Mutating a helical minibinder against a Listeria booriae DUF1413 protein

The target was a DUF1413 domain-containing protein from Listeria booriae, and the sequence used may represent just one domain of it.

Target sequence: MITLNELVAKCDTLDSQQKFRCRDLVAAVDWNREKRGKRIKIGSNFFDLVEAGEIEGVKALEKDSQNAQVYIKE

The site comprised target residues L4, N5, V8, A9, D12, K41, N45, D48, L49 and A52 in helices, and M1, T3 and E54 in loops. All structures and binding effects described here were computed, and none was measured.

Starting binder, 88 residues: MSKKERRLRIARKLKRLLEEGSDIEAAVEEAVEEAEDYGDNELEPFLNIVGVRGLRIAKETGGDEEEVRRQLKEILDEYIEEVERSSQ

Predicted starting complex, target first:
Amino acid sequence: MITLNELVAKCDTLDSQQKFRCRDLVAAVDWNREKRGKRIKIGSNFFDLVEAGEIEGVKALEKDSQNAQVYIKE
Amino acid sequence: MSKKERRLRIARKLKRLLEEGSDIEAAVEEAVEEAEDYGDNELEPFLNIVGVRGLRIAKETGGDEEEVRRQLKEILDEYIEEVERSSQ
Repeated sequence: MITLNELVAKCDTLDSQQKFRCRDLVAAVDWNREKRGKRIKIGSNFFDLVEAGEIEGVKALEKDSQNAQVYIKE
Repeated sequence: MSKKERRLRIARKLKRLLEEGSDIEAAVEEAVEEAEDYGDNELEPFLNIVGVRGLRIAKETGGDEEEVRRQLKEILDEYIEEVERSSQ
């Protein structure tokens, strides 16, 4: 199961200026194991943390051409 | 039960679990699930923040679980006081 804390902790491993989506923070097999509704919920919760300034050095960018929320590690 | 009363119940239960030595991540997850079941769009984000701050404190203190519990309880006490003073 993918947890919000796992995603937040993974942000510490990112390089400066690295762009990413939530799914990029975990192994593809773990992400694909989750039901779609769960993936939407955890993505929404992650976005809320970023916008609240609770994830150091992470900013939200515009959604990409596939409507996925993109972030950048500063 | 009113929104105010539910928020107090959830926050006080989480505080009690932290005082009793329950697993911090599991206790926060339970509180988040309760808020989610209620559809409380303000409480759920707050509880997610509590969980993430617990992670930060643990990292900063080298895993000092007692200090993590102490600081999270302070955050919860502050929230409880604010909710108790609300006119709702």

This design had no reliable modelled position on the target. A script chose the mutations, and each step was built on and compared with the incumbent, the best design up to that point. Mutations always refer to the binder.

Step 1. E29->R + G51->R put arginines in place of a helix 2 glutamate and a helix 3 glycine, neither of which had definable contacts in the unplaced starting design. With this pair, predicted binding weakened. The variant could not be placed reliably either, so there were no contacts to explain the decline. The starting design remained the incumbent.

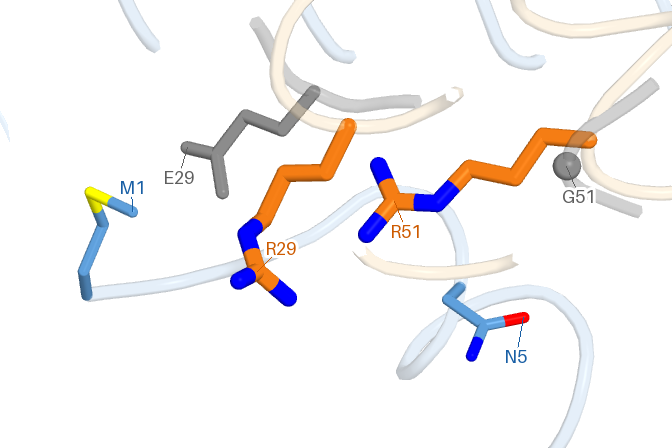
G51->R and E29->R with target M1 and N5; in the close-ups, old side chains are gray, new ones orange and target residues blue. Dashes in these pictures mark polar contacts in a single prediction; only those that persist from model to model count as bonds in the text.

Step 2. K15->R + L55->Y exchanged one basic residue for another in helix 1 and put an aromatic ring in helix 3. Again, the old residues had no assignable partners. The variant's predicted affinity increased relative to the incumbent, and both mutations were carried forward. The binder now took up a defined position, with Y55 lying against target N5, V8 and A9, while R15 made no consistent contact. A broad ring plausibly suited this patch of short side chains, although an indirect contribution from R15 could not be excluded.

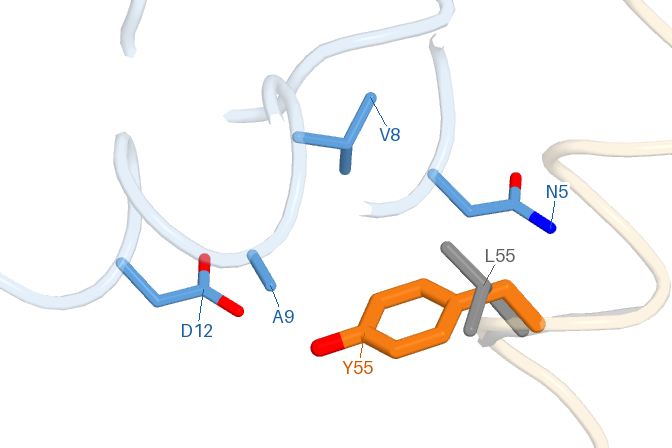
L55->Y with target N5, V8, A9 and D12.

Step 3. E36->D + Y55->L shortened a helix 2 glutamate that rested against target K41 and removed the ring covering target N5, V8 and A9. Following these mutations, the modelled complex was less stable, and the incumbent stayed. D36 formed a salt bridge with target K41, while L55 reached target N5 and V8 but no longer A9. The smaller footprint at position 55 may have cost more than the new charge pair returned.

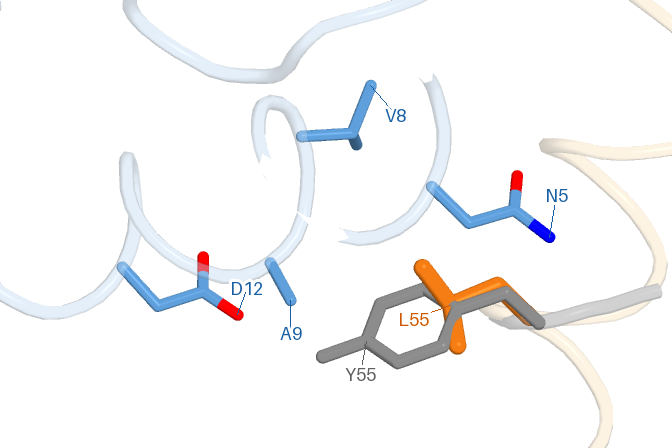
Y55->L with target N5, V8, A9 and D12.

Step 4. V52->S + Y55->F altered two neighboring side chains on helix 3. V52 had sat against target V8 and L49, and Y55 against target N5, V8 and A9. Note: the pair was expected to weaken the complex greatly, and it was dropped. The binder no longer docked convincingly. Serine would offer a small polar group to two hydrophobic partners, and phenylalanine lacks the tyrosine hydroxyl, so either could have been responsible.

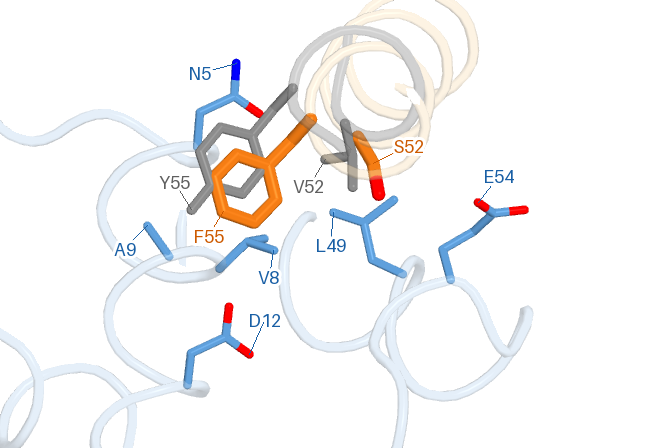
Y55->F and V52->S with target N5, V8, A9, D12, L49 and E54.

Step 5. E36->R + R56->Q reversed the charge beside target K41 and neutralized a helix 3 arginine that formed a salt bridge with target D12. With these mutations, predicted binding weakened sharply, and the incumbent was kept. No dependable binding arrangement remained. R36 would have brought a positive charge toward a lysine just as Q56 gave up an ion pair, which suggested a poorer electrostatic match overall.

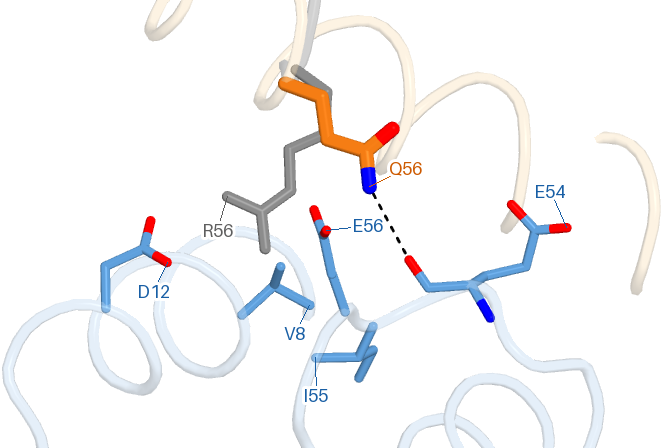
R56->Q with target V8, D12, E54, I55 and E56.

Step 6. E25->L + V52->I replaced a helix 2 glutamate that grazed target T3 and N5, and added one carbon to the valine contacting target V8 and L49. Computed affinity for this variant fell far below the incumbent's, and it was discarded. Its position on the target became uncertain. Isoleucine preserves valine's hydrophobic, branched character, so any harm at position 52 probably came from size. Leucine beside two polar target residues was another possible cause.

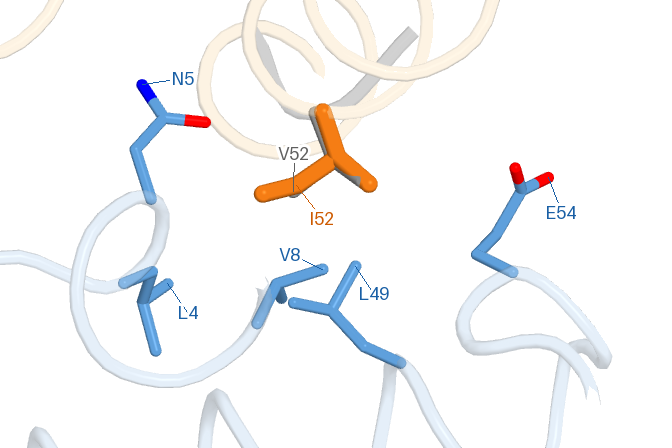
V52->I with target L4, N5, V8, L49 and E54.

Step 7. I49->H + Y55->M changed two helix 3 residues, the isoleucine lying against target E54 and the tyrosine over target N5, V8 and A9. Following the exchange, the complex was predicted to be much less stable, and neither mutation was kept. The model gave no trustworthy placement. Flexible methionine may have been a poor substitute for a flat ring, and histidine may not have reproduced the aliphatic packing of isoleucine.

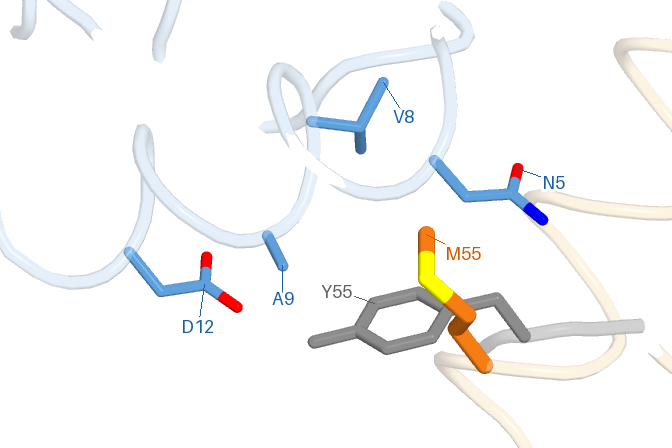
Y55->M with target N5, V8, A9 and D12.

Step 8. E25->A + R53->E trimmed the glutamate at the edge of target T3 and N5 and reversed the charge of a helix 3 arginine. That arginine had both leaned on target E54 and formed a salt bridge with it. Note: these mutations were expected to weaken the complex severely, so the incumbent stood. The binder lost its defined position. Repulsion between the new E53 and target E54 was the likelier explanation, since E25 had made only slight contact, but the two were not tested separately.

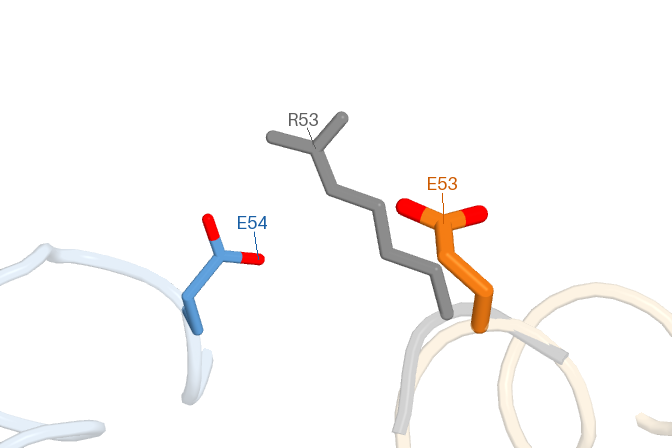
R53->E with target E54.

Step 9. E44->R + N48->D changed two residues a turn apart on helix 3. E44 had formed a salt bridge with target K41, and N48 had rested on target L4. With both charges introduced, modelled binding weakened markedly, and the variant was set aside. It had no well-defined docking. R44 would have faced a like charge, while D48 would have pressed a carboxylate against a leucine, an arrangement that usually carries a desolvation cost.

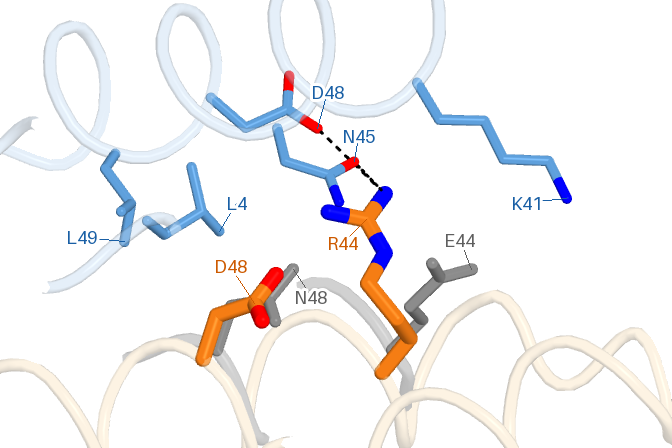
N48->D and E44->R with target L4, K41, N45, D48 and L49.

Step 10. E29->M + P45->L replaced a helix 2 glutamate with no lasting target contact and a helix 3 proline that only brushed target D48. The variant's predicted affinity rose far above the incumbent's, and it became the new incumbent. L45 packed against target D48, and M29 lightly touched target M1. Leucine offers more surface than proline and restores a backbone NH, so it may have both filled out the interface and steadied the helix. Methionine added a nonpolar group at the rim, and the gain could not be divided between the two.

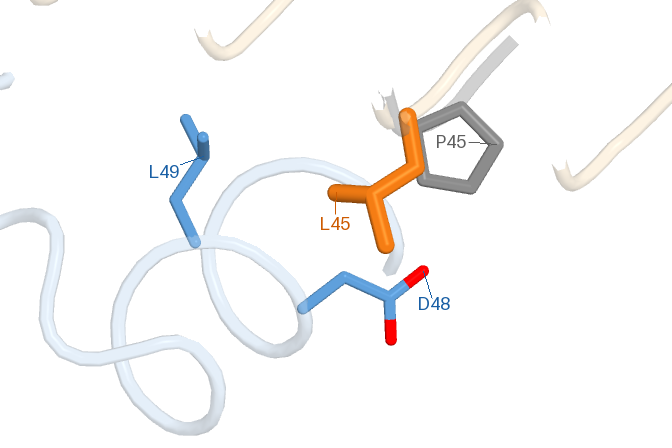
P45->L with target D48 and L49.

Step 11. I49->R + A58->K added two positive charges to helix 3. I49 had lain against target E54, whereas A58 had no regular partner on the target. Following these mutations, the computed complex was far less stable, and they were not retained. R49 kept the packing on target E54 and added a salt bridge to it, while K58 stayed out of contact. These contacts did not explain the loss. One possibility was that a long, charged residue at either position disturbed the binder's own helix packing.

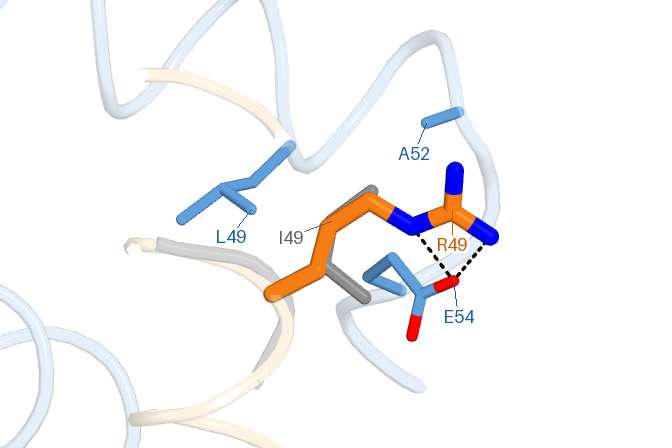
I49->R with target L49, A52 and E54.

Step 12. E44->R + V52->R put arginines in place of the glutamate paired with target K41 and the valine contacting target V8 and L49. Note: the combination was expected to weaken the complex greatly, and the incumbent was unchanged. No credible placement was found. As in step 9, R44 would have turned an attraction into a repulsion, and R52 would have forced a large charged group against a hydrophobic patch.

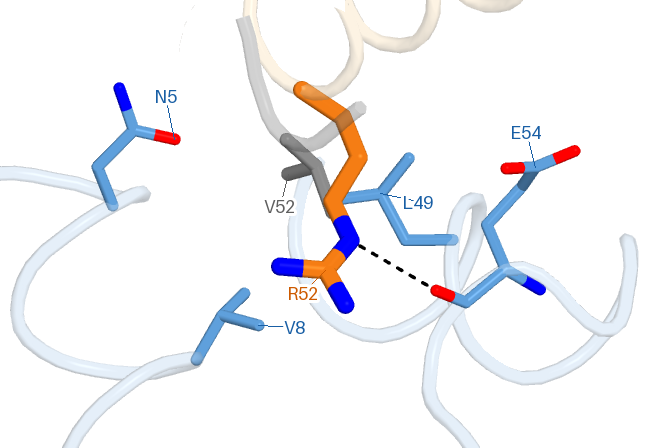
V52->R with target N5, V8, L49 and E54.

Step 13. E36->P + R53->N replaced the helix 2 glutamate resting on target K41 and the arginine that formed a salt bridge with target E54. With this pair, predicted binding weakened by a wide margin, and it was dropped. P36 had no stable target contact, and N53 only skimmed target E54. Elsewhere, binder E44 gained a hydrogen bond to target N45, but binder V52 lost its packing on target V8. The missing ion pair and hydrophobic contact probably mattered, and proline may also have distorted helix 2.

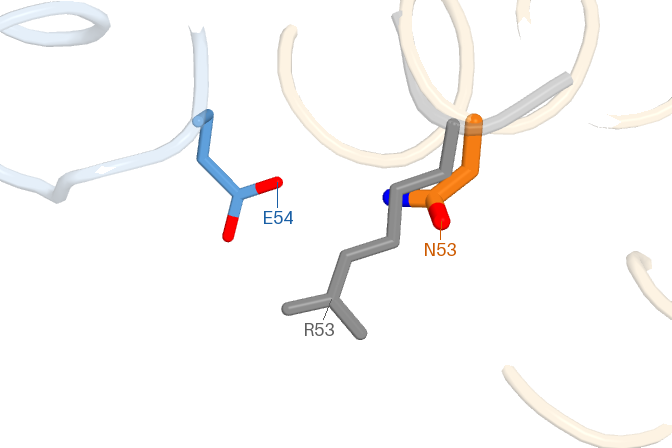
R53->N with target E54.

Step 14. V52->W + R56->H enlarged the valine against target V8 and L49 and replaced an arginine that, in this incumbent, only grazed target E54, I55 and E56. Modelled affinity for the variant decreased steeply relative to the incumbent, which was kept. The binder could no longer be positioned with confidence. Tryptophan was probably too bulky for the space valine occupied, although the loss of positive charge near two target glutamates may have contributed.

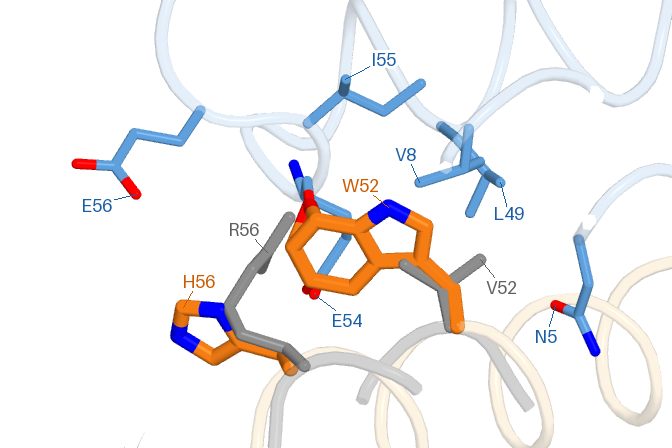
V52->W and R56->H with target N5, V8, L49, E54, I55 and E56.

Step 15. E36->Y + R53->H introduced rings in place of the glutamate against target K41 and the arginine paired with target E54. Following these mutations, the predicted complex was much less stable, and they were discarded. Y36 still packed on target K41, and H53 made a hydrogen bond to target E54 in place of the salt bridge. Binder E25 gained a hydrogen bond to target T3, while binder V52 again lost its contact with target V8. Together with step 13, this suggested that R53 helped hold helix 3 in place, though position 36 had changed both times too.

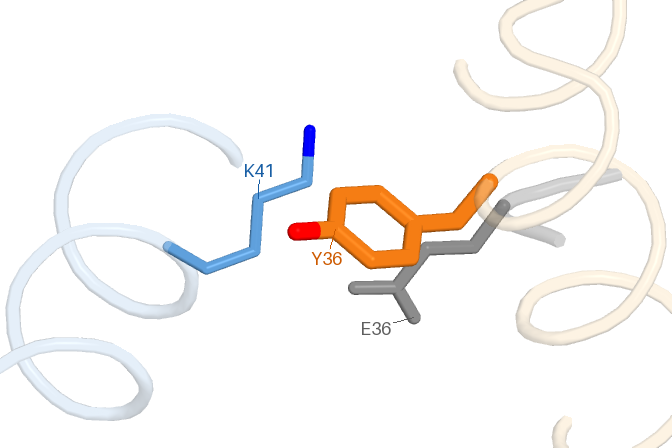
E36->Y with target K41.

Step 16. E44->T + N48->Q removed the carboxylate paired with target K41 and lengthened the amide resting on target L4. Note: the pair was expected to weaken the complex substantially, and it was not carried forward. T44 made no persistent contact, whereas Q48 spread across target L4, N45 and L49. The wider contact apparently did not compensate for the lost salt bridge, or the longer side chain itself fitted less well.

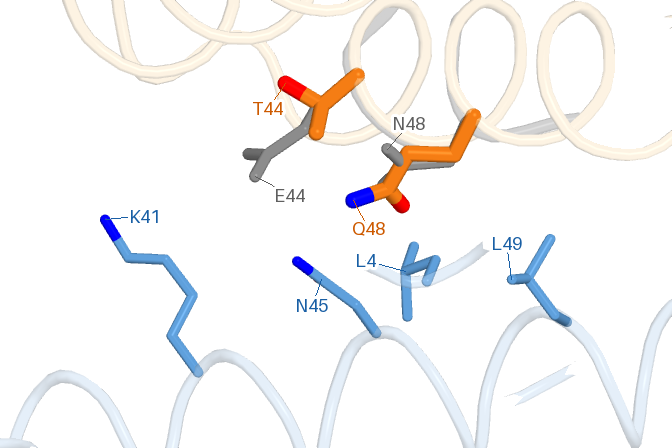
N48->Q and E44->T with target L4, K41, N45 and L49.

Step 17. V32->A + G51->A shrank a helix 2 valine with no consistent target contact and added a methyl group to the helix 3 glycine that just reached target N5. With the two alanines, predicted binding improved, and the variant became the incumbent. A51 formed a hydrogen bond to target N5 through its backbone, while A32 remained out of contact. Alanine favors a helix more than glycine does and may have steadied this stretch without the bulk of the arginine tried in step 1. A32 could also have helped by adjusting the packing between binder helices.

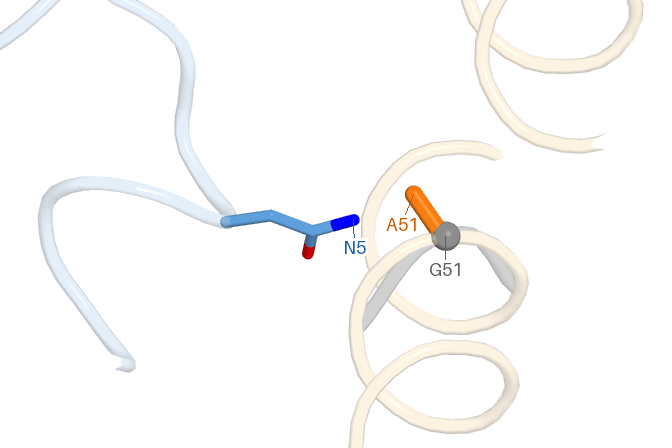
G51->A with target N5.

Step 18. Y55->L + R56->K changed adjacent helix 3 residues. In this incumbent, Y55 covered target N5, V8 and A9 and also hydrogen-bonded to target D12, while R56 had no steady partner. The variant's computed affinity decreased relative to the incumbent, and it was dropped. K56 gained a salt bridge with target E54 and a hydrogen bond to that residue's backbone. However, L55 touched only target N5, and the backbone hydrogen bond from binder A51 to target N5 disappeared. As in step 3, a new ion pair seemed unable to make up for the tyrosine.

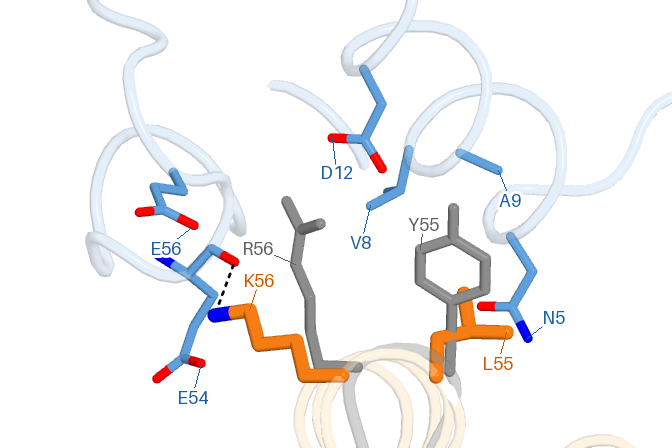
Y55->L and R56->K with target N5, V8, A9, D12, E54 and E56.

The best design overall was the one from step 17, carrying K15->R + E29->M + V32->A + P45->L + G51->A + L55->Y. It was predicted to bind far better than the starting design, and its interface was modelled with confidence.

Final binder: MSKKERRLRIARKLRRLLEEGSDIEAAVMEAAEEAEDYGDNELELFLNIVAVRGYRIAKETGGDEEEVRRQLKEILDEYIEEVERSSQ

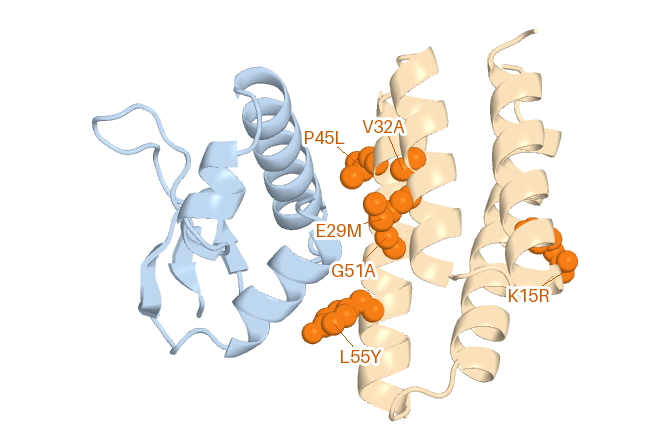
The whole final complex, with the target pale blue, the binder pale orange and side chains that differ from the start shown as orange spheres.

For this target, the predictions favored an interface carried mainly by binder helix 3, with a nonpolar center and complementary charges around it. Because mutations came in pairs, preferences at individual positions remained inferences. At the center, the models favored tyrosine at binder position 55, its ring covering target N5, V8 and A9 and its hydroxyl available to target D12. They also favored a compact valine at 52 against target V8 and L49, and a small, helix-forming alanine at 51 beside target N5. Binder L45 on target D48, I49 on target E54 and a neutral N48 on target L4 extended the packing.

Around this center, the predictions favored an acid at binder position 44 for target K41 and an arginine at 53 for target E54. Binder K59, never mutated, formed a salt bridge with target D12 in the final model. Helix 2 added contacts through M29 on target T3 and E36 on target K41.

The predictions argued against reversing or neutralizing the charges at binder positions 44 and 53, making position 52 larger or polar, and replacing Y55 with leucine, methionine or phenylalanine. They also gave little support to adding polar contacts at the expense of packing, since variants that gained a salt bridge or hydrogen bond while losing contact with target V8 or A9 were all predicted to bind less well.